Interviewer: The target is a thioredoxin family protein from Flavobacterium: MKKWAILCFLLVSPIIQAQTWNKDLHEAEKLAASEGKLVLLLFSVPDECDRCLQLEKNVFGSPEFLAYAKDKFILAKPDFSAAASFETKADNLLIVEKYNKDGFFPLVVILDKSRVLGAVGIYNGETPGQYVQSLKSIAGK

The starting nanobody is: QVQLVESGGGLVQPGRSLRLSCAASGYTVSDHTMAWYRQAPGKQRELVASIFRSGNTLYADSVKGRFTISRDNGKNTVYLQMNSLKPEDTAVYYCNVVKDNYWGQGTQVTVSS

Modelled complex:
């Protein structure tokens, strides 16, 4: 008697990704292209900017944001810390010249293959739901 | 023609202050990200401070709290106020326009007893 090979399809549960913030924008753009996603580019210095800290803590750590972002965005946060390498610091200033010419912190810019779709500016304590609605108005539902 | 001219360097004792100036022509300093870099003997050039169009600033950890970048748009000049100078601050200081990578010729700062 032939053995029946039971092909077990691994039920890969969608991993609710703990959102990985890529420090390298170029790598984030490559990932976004390969996954058919947009890039959420965050300009933030949480150790020196209270609004940056509150945005990251209250919105980007929230279930509402994580649920919306997982299928929409590759997340990019260039390392603006003083400890960053010379090459990283130089590249970060060029990123600011391209996407954040005024140098606002915090600023969120939504990119489609390096094309700016829109931005969300100063964080004023919006709830996670309110903030996600602002993102949806730029990136769609 | 773009020119960046640094001035204000010199020899000072530890704990003293200096103010560096970067006079720009061919570029409007308020329209661009401007930066101060420094290079100590035998070391790589490092970012010291930057000022954005908004007036927001970022600093290297080694100078935060002691140095202040600013600008005077009427004089088209960027400044670096350097307080509580240490021997480790000894370097040539360069002004930079980030967009087109323009550099000044540098000004020497020497902090020594």
């Amino acid at each position: 008697m032939k053995k029946w090979a039971i092909l077990c399809f691994l039920l890969v549960s969608p991993i609710i990704q703990a959102q990985t913030w890529n420090k390298d924008l170029h790598e984030a753009e490559k990932l976004a292209a390969s996954e058919g996603k947009l890039v959420l580019l965050l300009f933030s210095v949480p150790d020196e900017c209270d609004r940056c800290l509150q945005l990251e803590k209250n919105v980007f750590g929230s279930p509402e944001f994580l649920a919306y972002a997982k299928d929409k965005f590759i997340l990019a946060k260039p390392d603006f810390s003083a400890a960053a390498s010379f090459e990283t610091k130089a590249d970060n200033l060029l990123i600011v010249e391209k996407y954040n010419k005024d140098g606002f912190f915090p600023l969120v810019v939504i990119l489609d293959k390096s094309r700016v779709l829109g931005a969300v500016g100063i964080y004023n304590g919006e709830t996670p739901g309110q903030y996600v609605q602002s993102l949806k108005s730029i990136a769609g539902k | 023609q773009v020119q960046l001219v640094e001035s204000g360097g010199g020899l000072v004792q530890p704990g003293r202050s200096l103010r560096l100036s970067c006079a720009a022509s061919g570029y409007t300093v308020s329209d661009h990200t401007m930066a101060w870099y420094r290079q100590a003997p035998g070391k790589q050039r490092e970012l010291v401070a930057s000022i954005f169009r908004s007036g927001n600033t970022l600093y290297a950890d080694s100078v935060k709290g002691r140095f202040t970048i600013s600008r005077d748009n009427g004089k088209n000049t960027v400044y670096l106020q350097m307080n509580s100078l240490k021997p480790e601050d000894t370097a040539v200081y360069y002004c930079n326009v980030v967009k087109d990578n323009y550099w000044g010729q540098g000004t020497q700062v020497t902090v020594s007893s």

Designer: Every structure and binding outcome here is computed, and none is measured.

Interviewer: What happens to affinity when F52P/V98S is introduced into the binder?

Designer: Predicted affinity falls sharply. In the starting design, our baseline, Phe52 sits against target Leu93, Val96, Gly103 and Phe105, and binder Val98 against target Leu93 and Glu97. The mutant has no reliable pose, perhaps because both replacements remove nonpolar surface.

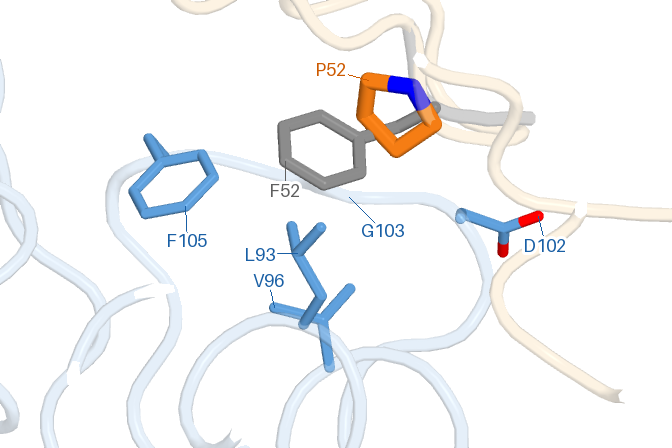
F52P overlaid on the baseline pose near target Leu93, Val96 and Phe105, with the old side chain gray, the new orange and target residues blue. In every panel, a dashed line is a polar contact in that particular model; only those that persist from model to model count as bonds in the text.

Interviewer: Would swapping the baseline for S54I/K99R improve our hit?

Designer: No, a predicted setback, with no dependable pose. Binder Ser54 hydrogen-bonds to the target backbone at Asp102 and Gly103, and isoleucine lacks its hydroxyl. Replacing binder Lys99, which meets target Glu97, may also contribute.

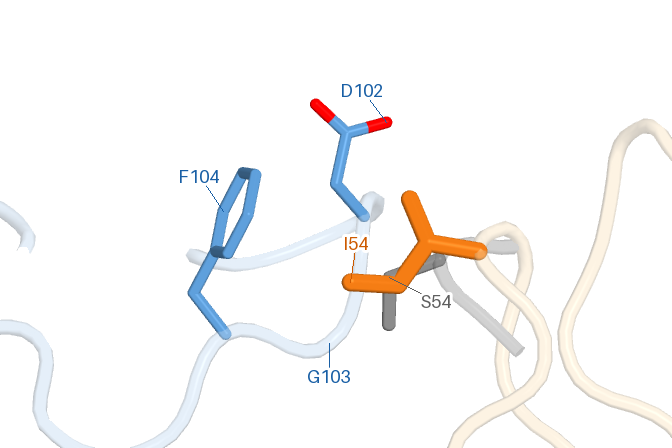
S54I beside target Asp102, Gly103 and Phe104.

Interviewer: Is R53Q/N56V better, worse or the same?

Designer: Far worse in the prediction, and its placement is uncertain. Glutamine cannot keep binder Arg53's salt bridge to target Asp102, nor can valine's side chain reproduce binder Asn56's hydrogen bond to target Gly103.

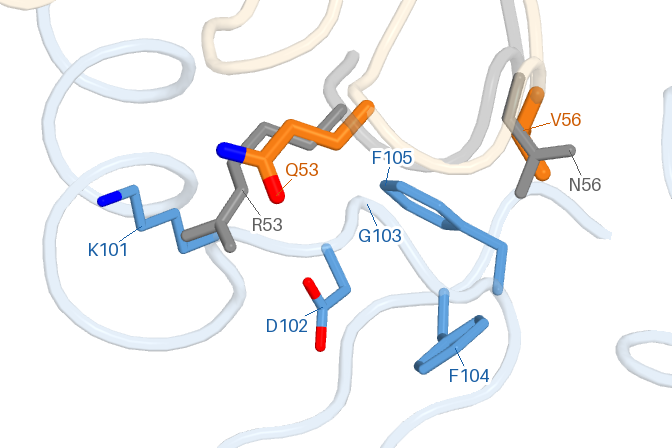
R53Q/N56V beside target Lys101, Asp102 and Gly103.

Interviewer: Verdict on A35M/N56R?

Designer: Predicted to be detrimental. Binder Ala35 only grazes target Leu93, while binder Asn56 bonds to the target's Gly103 backbone. Both replacements add bulk, but without a trustworthy pose the cause stays open.

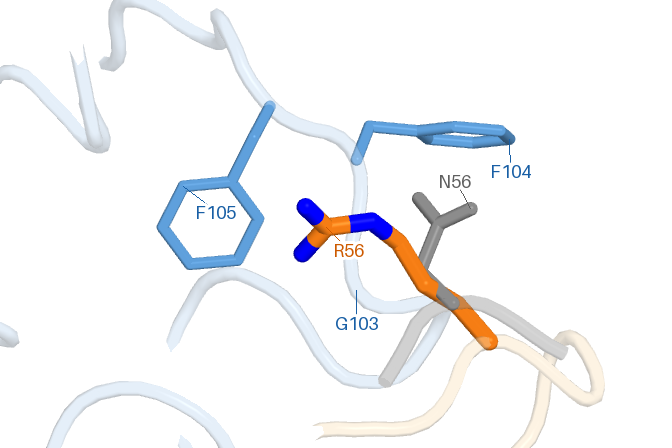
N56R beside target Gly103, Phe104 and Phe105.

Interviewer: How would you categorise T33L/R53T?

Designer: Strongly affinity-reducing, as modelled, with no settled pose. Binder Thr33 hydrogen-bonds to target Glu97, and binder Arg53 pairs with target Asp102. Leucine may crowd the first site, and threonine removes the charge at the second.

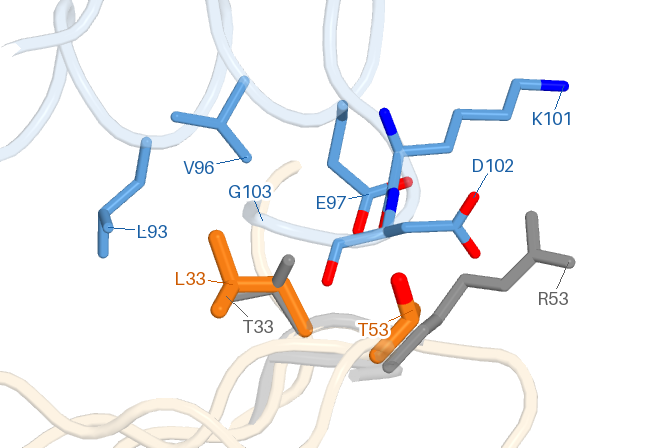
T33L/R53T overlaid on the baseline pose near target Glu97, Lys101 and Asp102.

Interviewer: Is N56S/L58V going to bind worse?

Designer: Yes, it is expected to be far worse. No convincing pose emerges, but the shorter side chains may fail to reach target Gly103 and Phe80, the respective partners of binder Asn56 and Leu58.

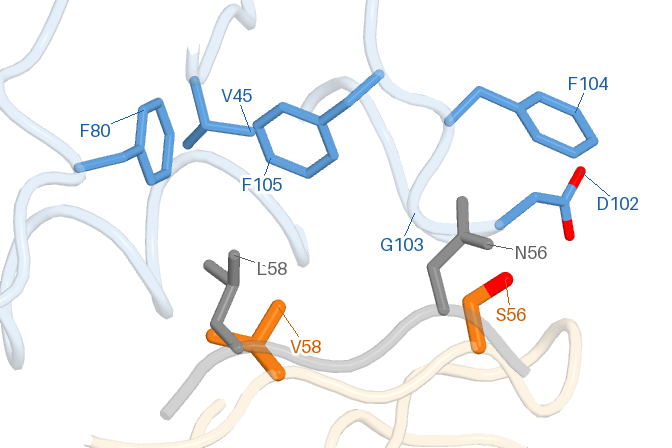
N56S/L58V beside target Phe80 and Gly103.

Interviewer: What happens to affinity with D31Q/N56K?

Designer: Predicted affinity rises, and this becomes the baseline. Binder position 31 has no steady contact before or after. Binder Lys56 trades the bond to target Gly103 for glancing contacts with target Glu48, Gly103 and Phe105, and binder Thr33 loses its bonds to target Glu97. Lysine may suit the acidic Glu48, but the contacts don't really explain the gain.

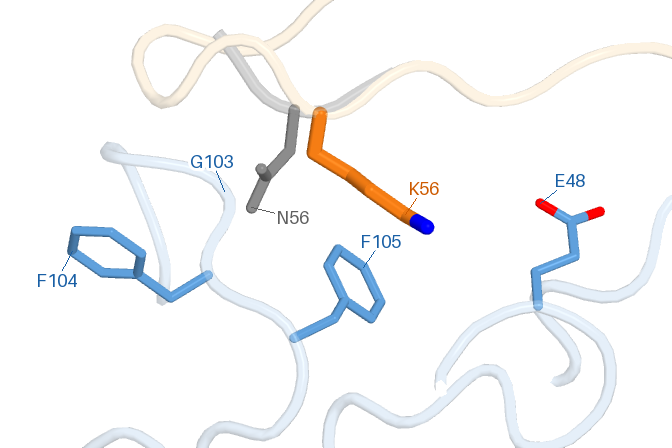
N56K beside target Glu48, Gly103 and Phe105.

Interviewer: Would swapping this baseline for S50G/V98A improve our hit?

Designer: No, a large predicted setback. Binder Ser50 and Val98 both rest on target Leu93. Trimming both may leave that leucine poorly covered, though the mutant's pose is unresolved.

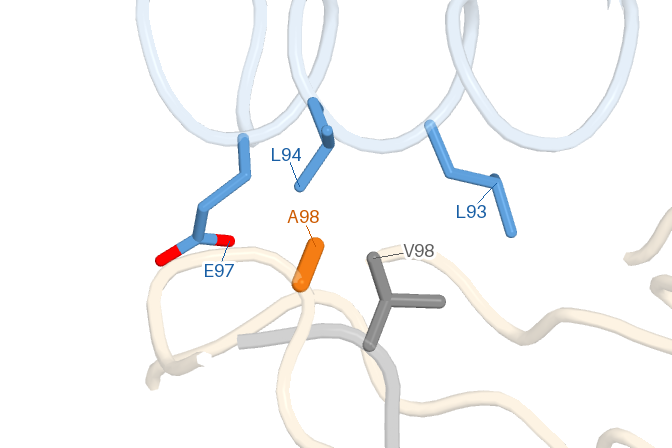
V98A beside target Leu93, Leu94 and Glu97.

Interviewer: Is A35L/F52I better, worse or the same?

Designer: Far worse, as computed, with no reliable placement. Leucine may not fit where binder Ala35 brushes target Leu93, and isoleucine lacks the flat ring that binder Phe52 lays against target Val96 and Gly103.

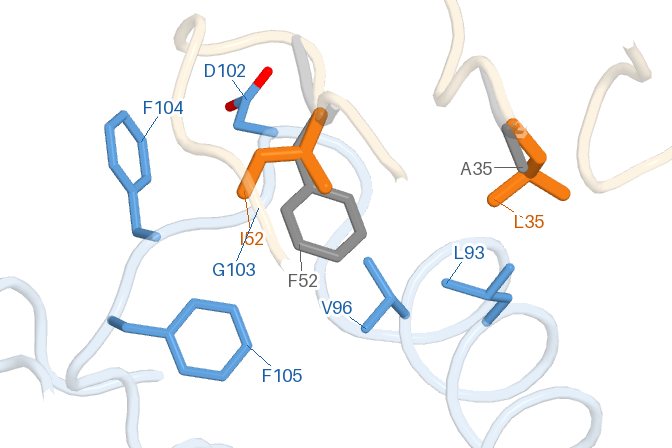
A35L/F52I overlaid on the baseline pose near target Leu93, Val96 and Gly103.

Interviewer: Verdict on T33V/V98A?

Designer: Predicted to be beneficial, so both carry forward. Where binder Thr33 made only light contact, Val33 nestles against target Leu93, Val96 and Glu97, bonding to Glu97 through its backbone. A methyl in place of a hydroxyl plausibly suits this partly nonpolar helix face. Binder Ala98 keeps target Leu93 and adds Glu97, which also gains a hydrogen bond from binder His32. Some contacts go, including binder Phe52's with target Leu93 and Phe105. Neither replacement can take sole credit.

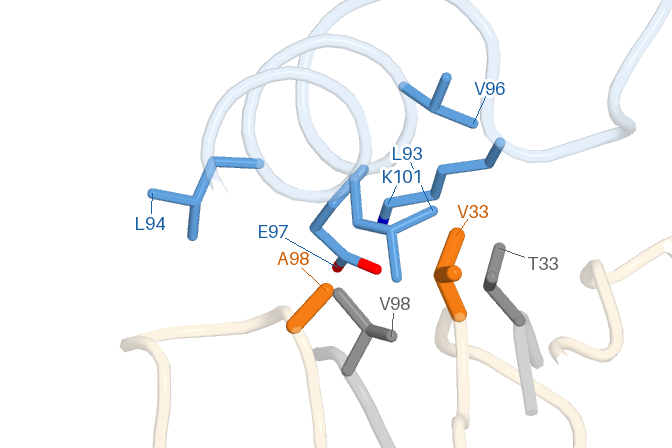
T33V/V98A beside target Leu93, Val96 and Glu97.

Interviewer: How would you categorise V33T/F52Y?

Designer: Strongly affinity-reducing in the prediction. It returns a hydroxyl to where binder Val33 meets the target helix, and adds another to the ring lying on target Val96, Asp102 and Gly103. With no clear pose, their effects can't be separated.

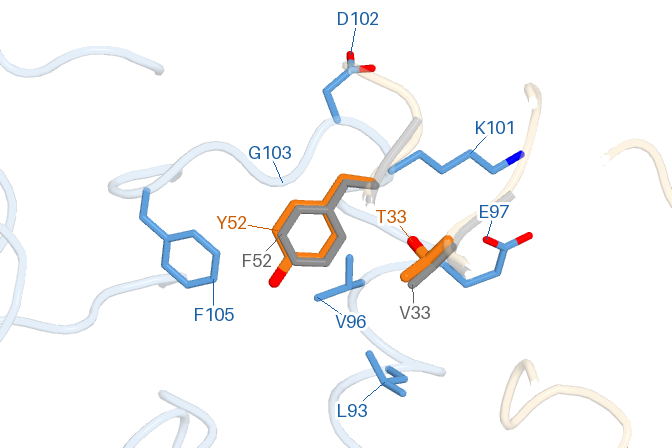
V33T/F52Y beside target Val96, Glu97 and Gly103.

Interviewer: Is F52Q/K56F going to bind worse?

Designer: Yes, far worse as modelled, and its position is uncertain. Binder Lys56 now leans on target Phe104, but putting a ring there apparently cannot offset removing the one against target Val96 and Gly103.

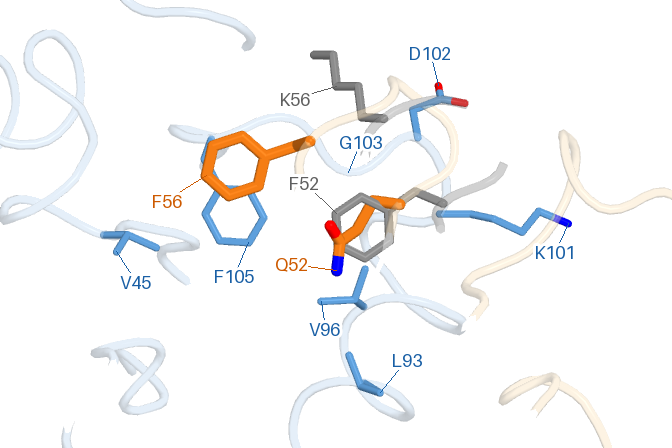
F52Q/K56F beside target Val96, Gly103 and Phe105.

Interviewer: What happens to affinity with R53T/A98P?

Designer: Predicted affinity falls. Binder Thr53 hydrogen-bonds to target Lys101 and Asp102, but the salt bridge to Asp102 is gone. Binder Pro98 keeps target Leu93 and loses Glu97. Either loss might outweigh the new bonds.

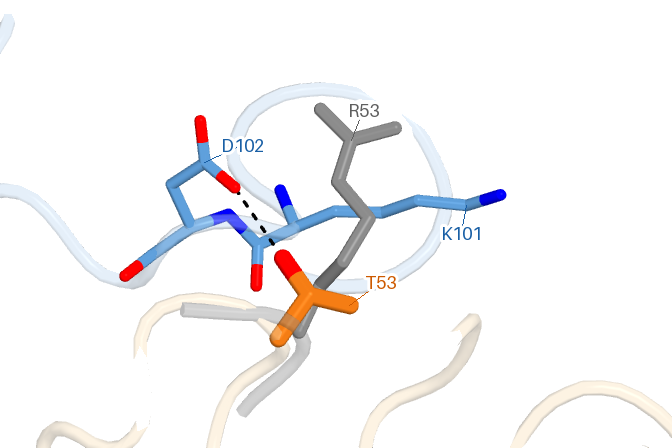
R53T beside target Lys101 and Asp102.

Interviewer: Would moving to V33I/A98P improve our hit?

Designer: No, a major setback is predicted. Binder Ile33 keeps valine's contacts, while binder Pro98 again loses target Glu97. Packing also lapses between binder His32 and that glutamate, and between binder Ser50 and target Leu93. Proline is a shared suspect, though isoleucine's bulk may matter too.

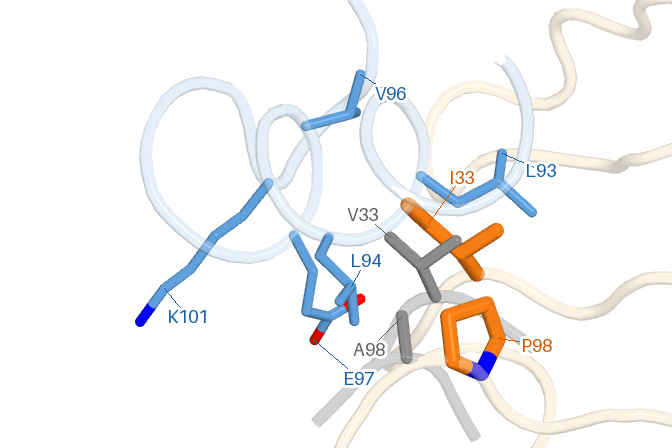
V33I/A98P beside target Leu93, Val96 and Glu97.

Interviewer: Is S50T/F52Y better, worse or the same?

Designer: Better in the prediction, and it becomes the baseline. Binder Tyr52 keeps phenylalanine's contacts with target Val96, Asp102 and Gly103. Target Leu93 gains binder Tyr37, loses binder Val33, and meets binder Thr50 more lightly than it did serine. These shifts don't clearly explain the gain. Tyrosine fared badly alongside V33T, so the accompanying replacement seems to matter.

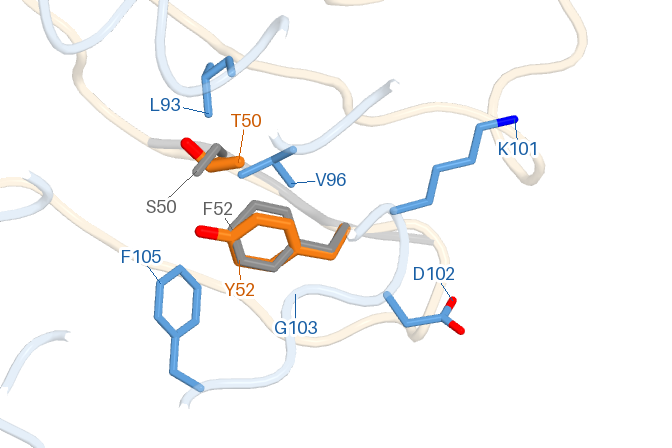
S50T/F52Y beside target Leu93, Val96 and Asp102.

Interviewer: Verdict on Y52R/S54T?

Designer: Predicted to be highly detrimental, with no credible pose. A flexible charge replaces the ring against target Val96, and threonine's extra methyl may disturb binder Ser54's hydrogen bonds to target Asp102.

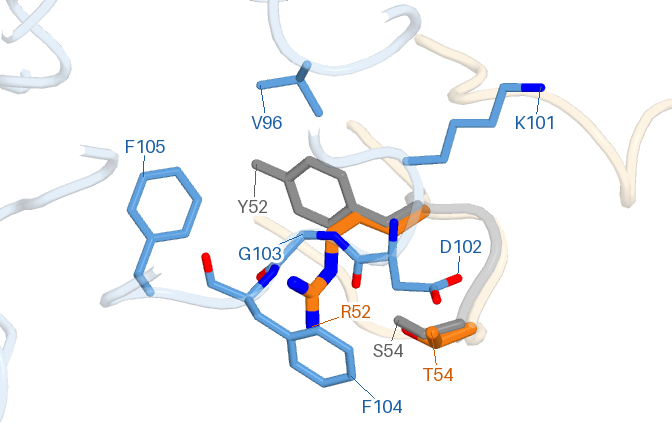
Y52R/S54T overlaid on the baseline pose near target Val96 and Asp102.

Interviewer: How would you categorise K99R/D100S?

Designer: Strongly affinity-reducing, as computed. Binder Lys99 lies against target Glu97, and binder Asp100 skims target Leu94. The mutant cannot be placed reliably, so the contacts leave this unexplained.

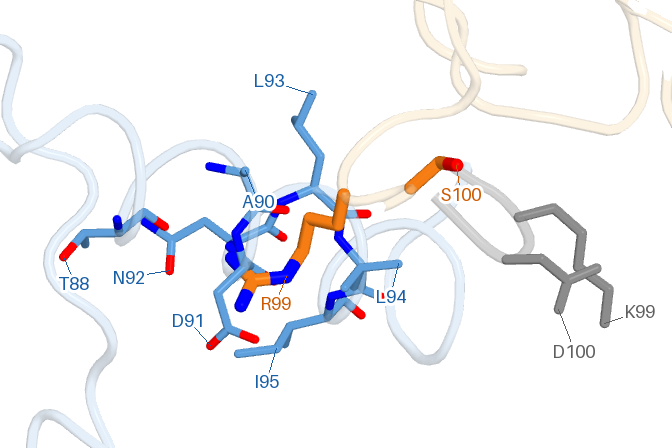
K99R/D100S overlaid on the baseline pose near target Ala90, Asp91 and Leu94.

Interviewer: Which design is best overall?

Designer: The one carrying D31Q/T33V/S50T/F52Y/N56K/V98A, which has a confidently modelled interface and is predicted to bind far better than the start: QVQLVESGGGLVQPGRSLRLSCAASGYTVSQHVMAWYRQAPGKQRELVATIYRSGKTLYADSVKGRFTISRDNGKNTVYLQMNSLKPEDTAVYYCNVAKDNYWGQGTQVTVSS

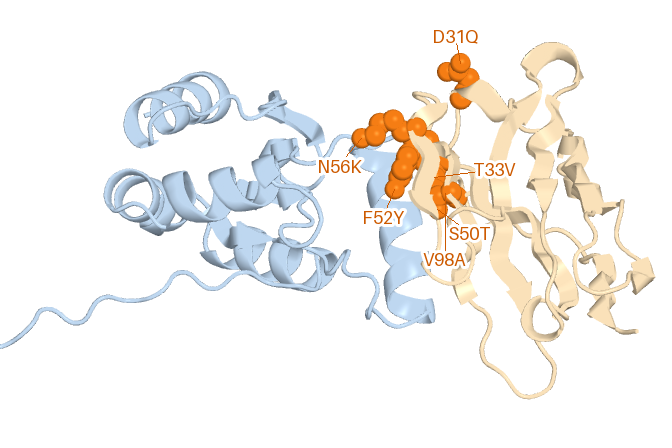
The final complex, with the target pale blue, the binder pale orange and side chains that differ from the start as orange spheres.

Interviewer: What does this target want from a binder?

Designer: Along the target's helix, the predictions favor compact nonpolar side chains: binder Val33 against target Val96 and Glu97, and binder Ala98 against target Leu93 and Glu97. Binder His32 and Lys99 give that glutamate polar partners, while the binder's framework residues Tyr37, Arg45 and Leu47 together cover target Phe86, Lys89 and Leu93.

At the target's loop from Lys101 to Gly103, they favor an aromatic ring at binder position 52, with binder Arg53 forming a salt bridge to target Asp102 and the small binder Ser54 hydrogen-bonding to the same aspartate.

They disfavor binders with a nonaromatic residue at 52, a neutral one at 53, a branched one at 54, leucine or isoleucine at 33, extra bulk at 35, proline at 98 or arginine at 99. Every replacement comes paired, so these preferences are inferences, and both V98A and F52Y appear in a gain and in a loss depending on their partner.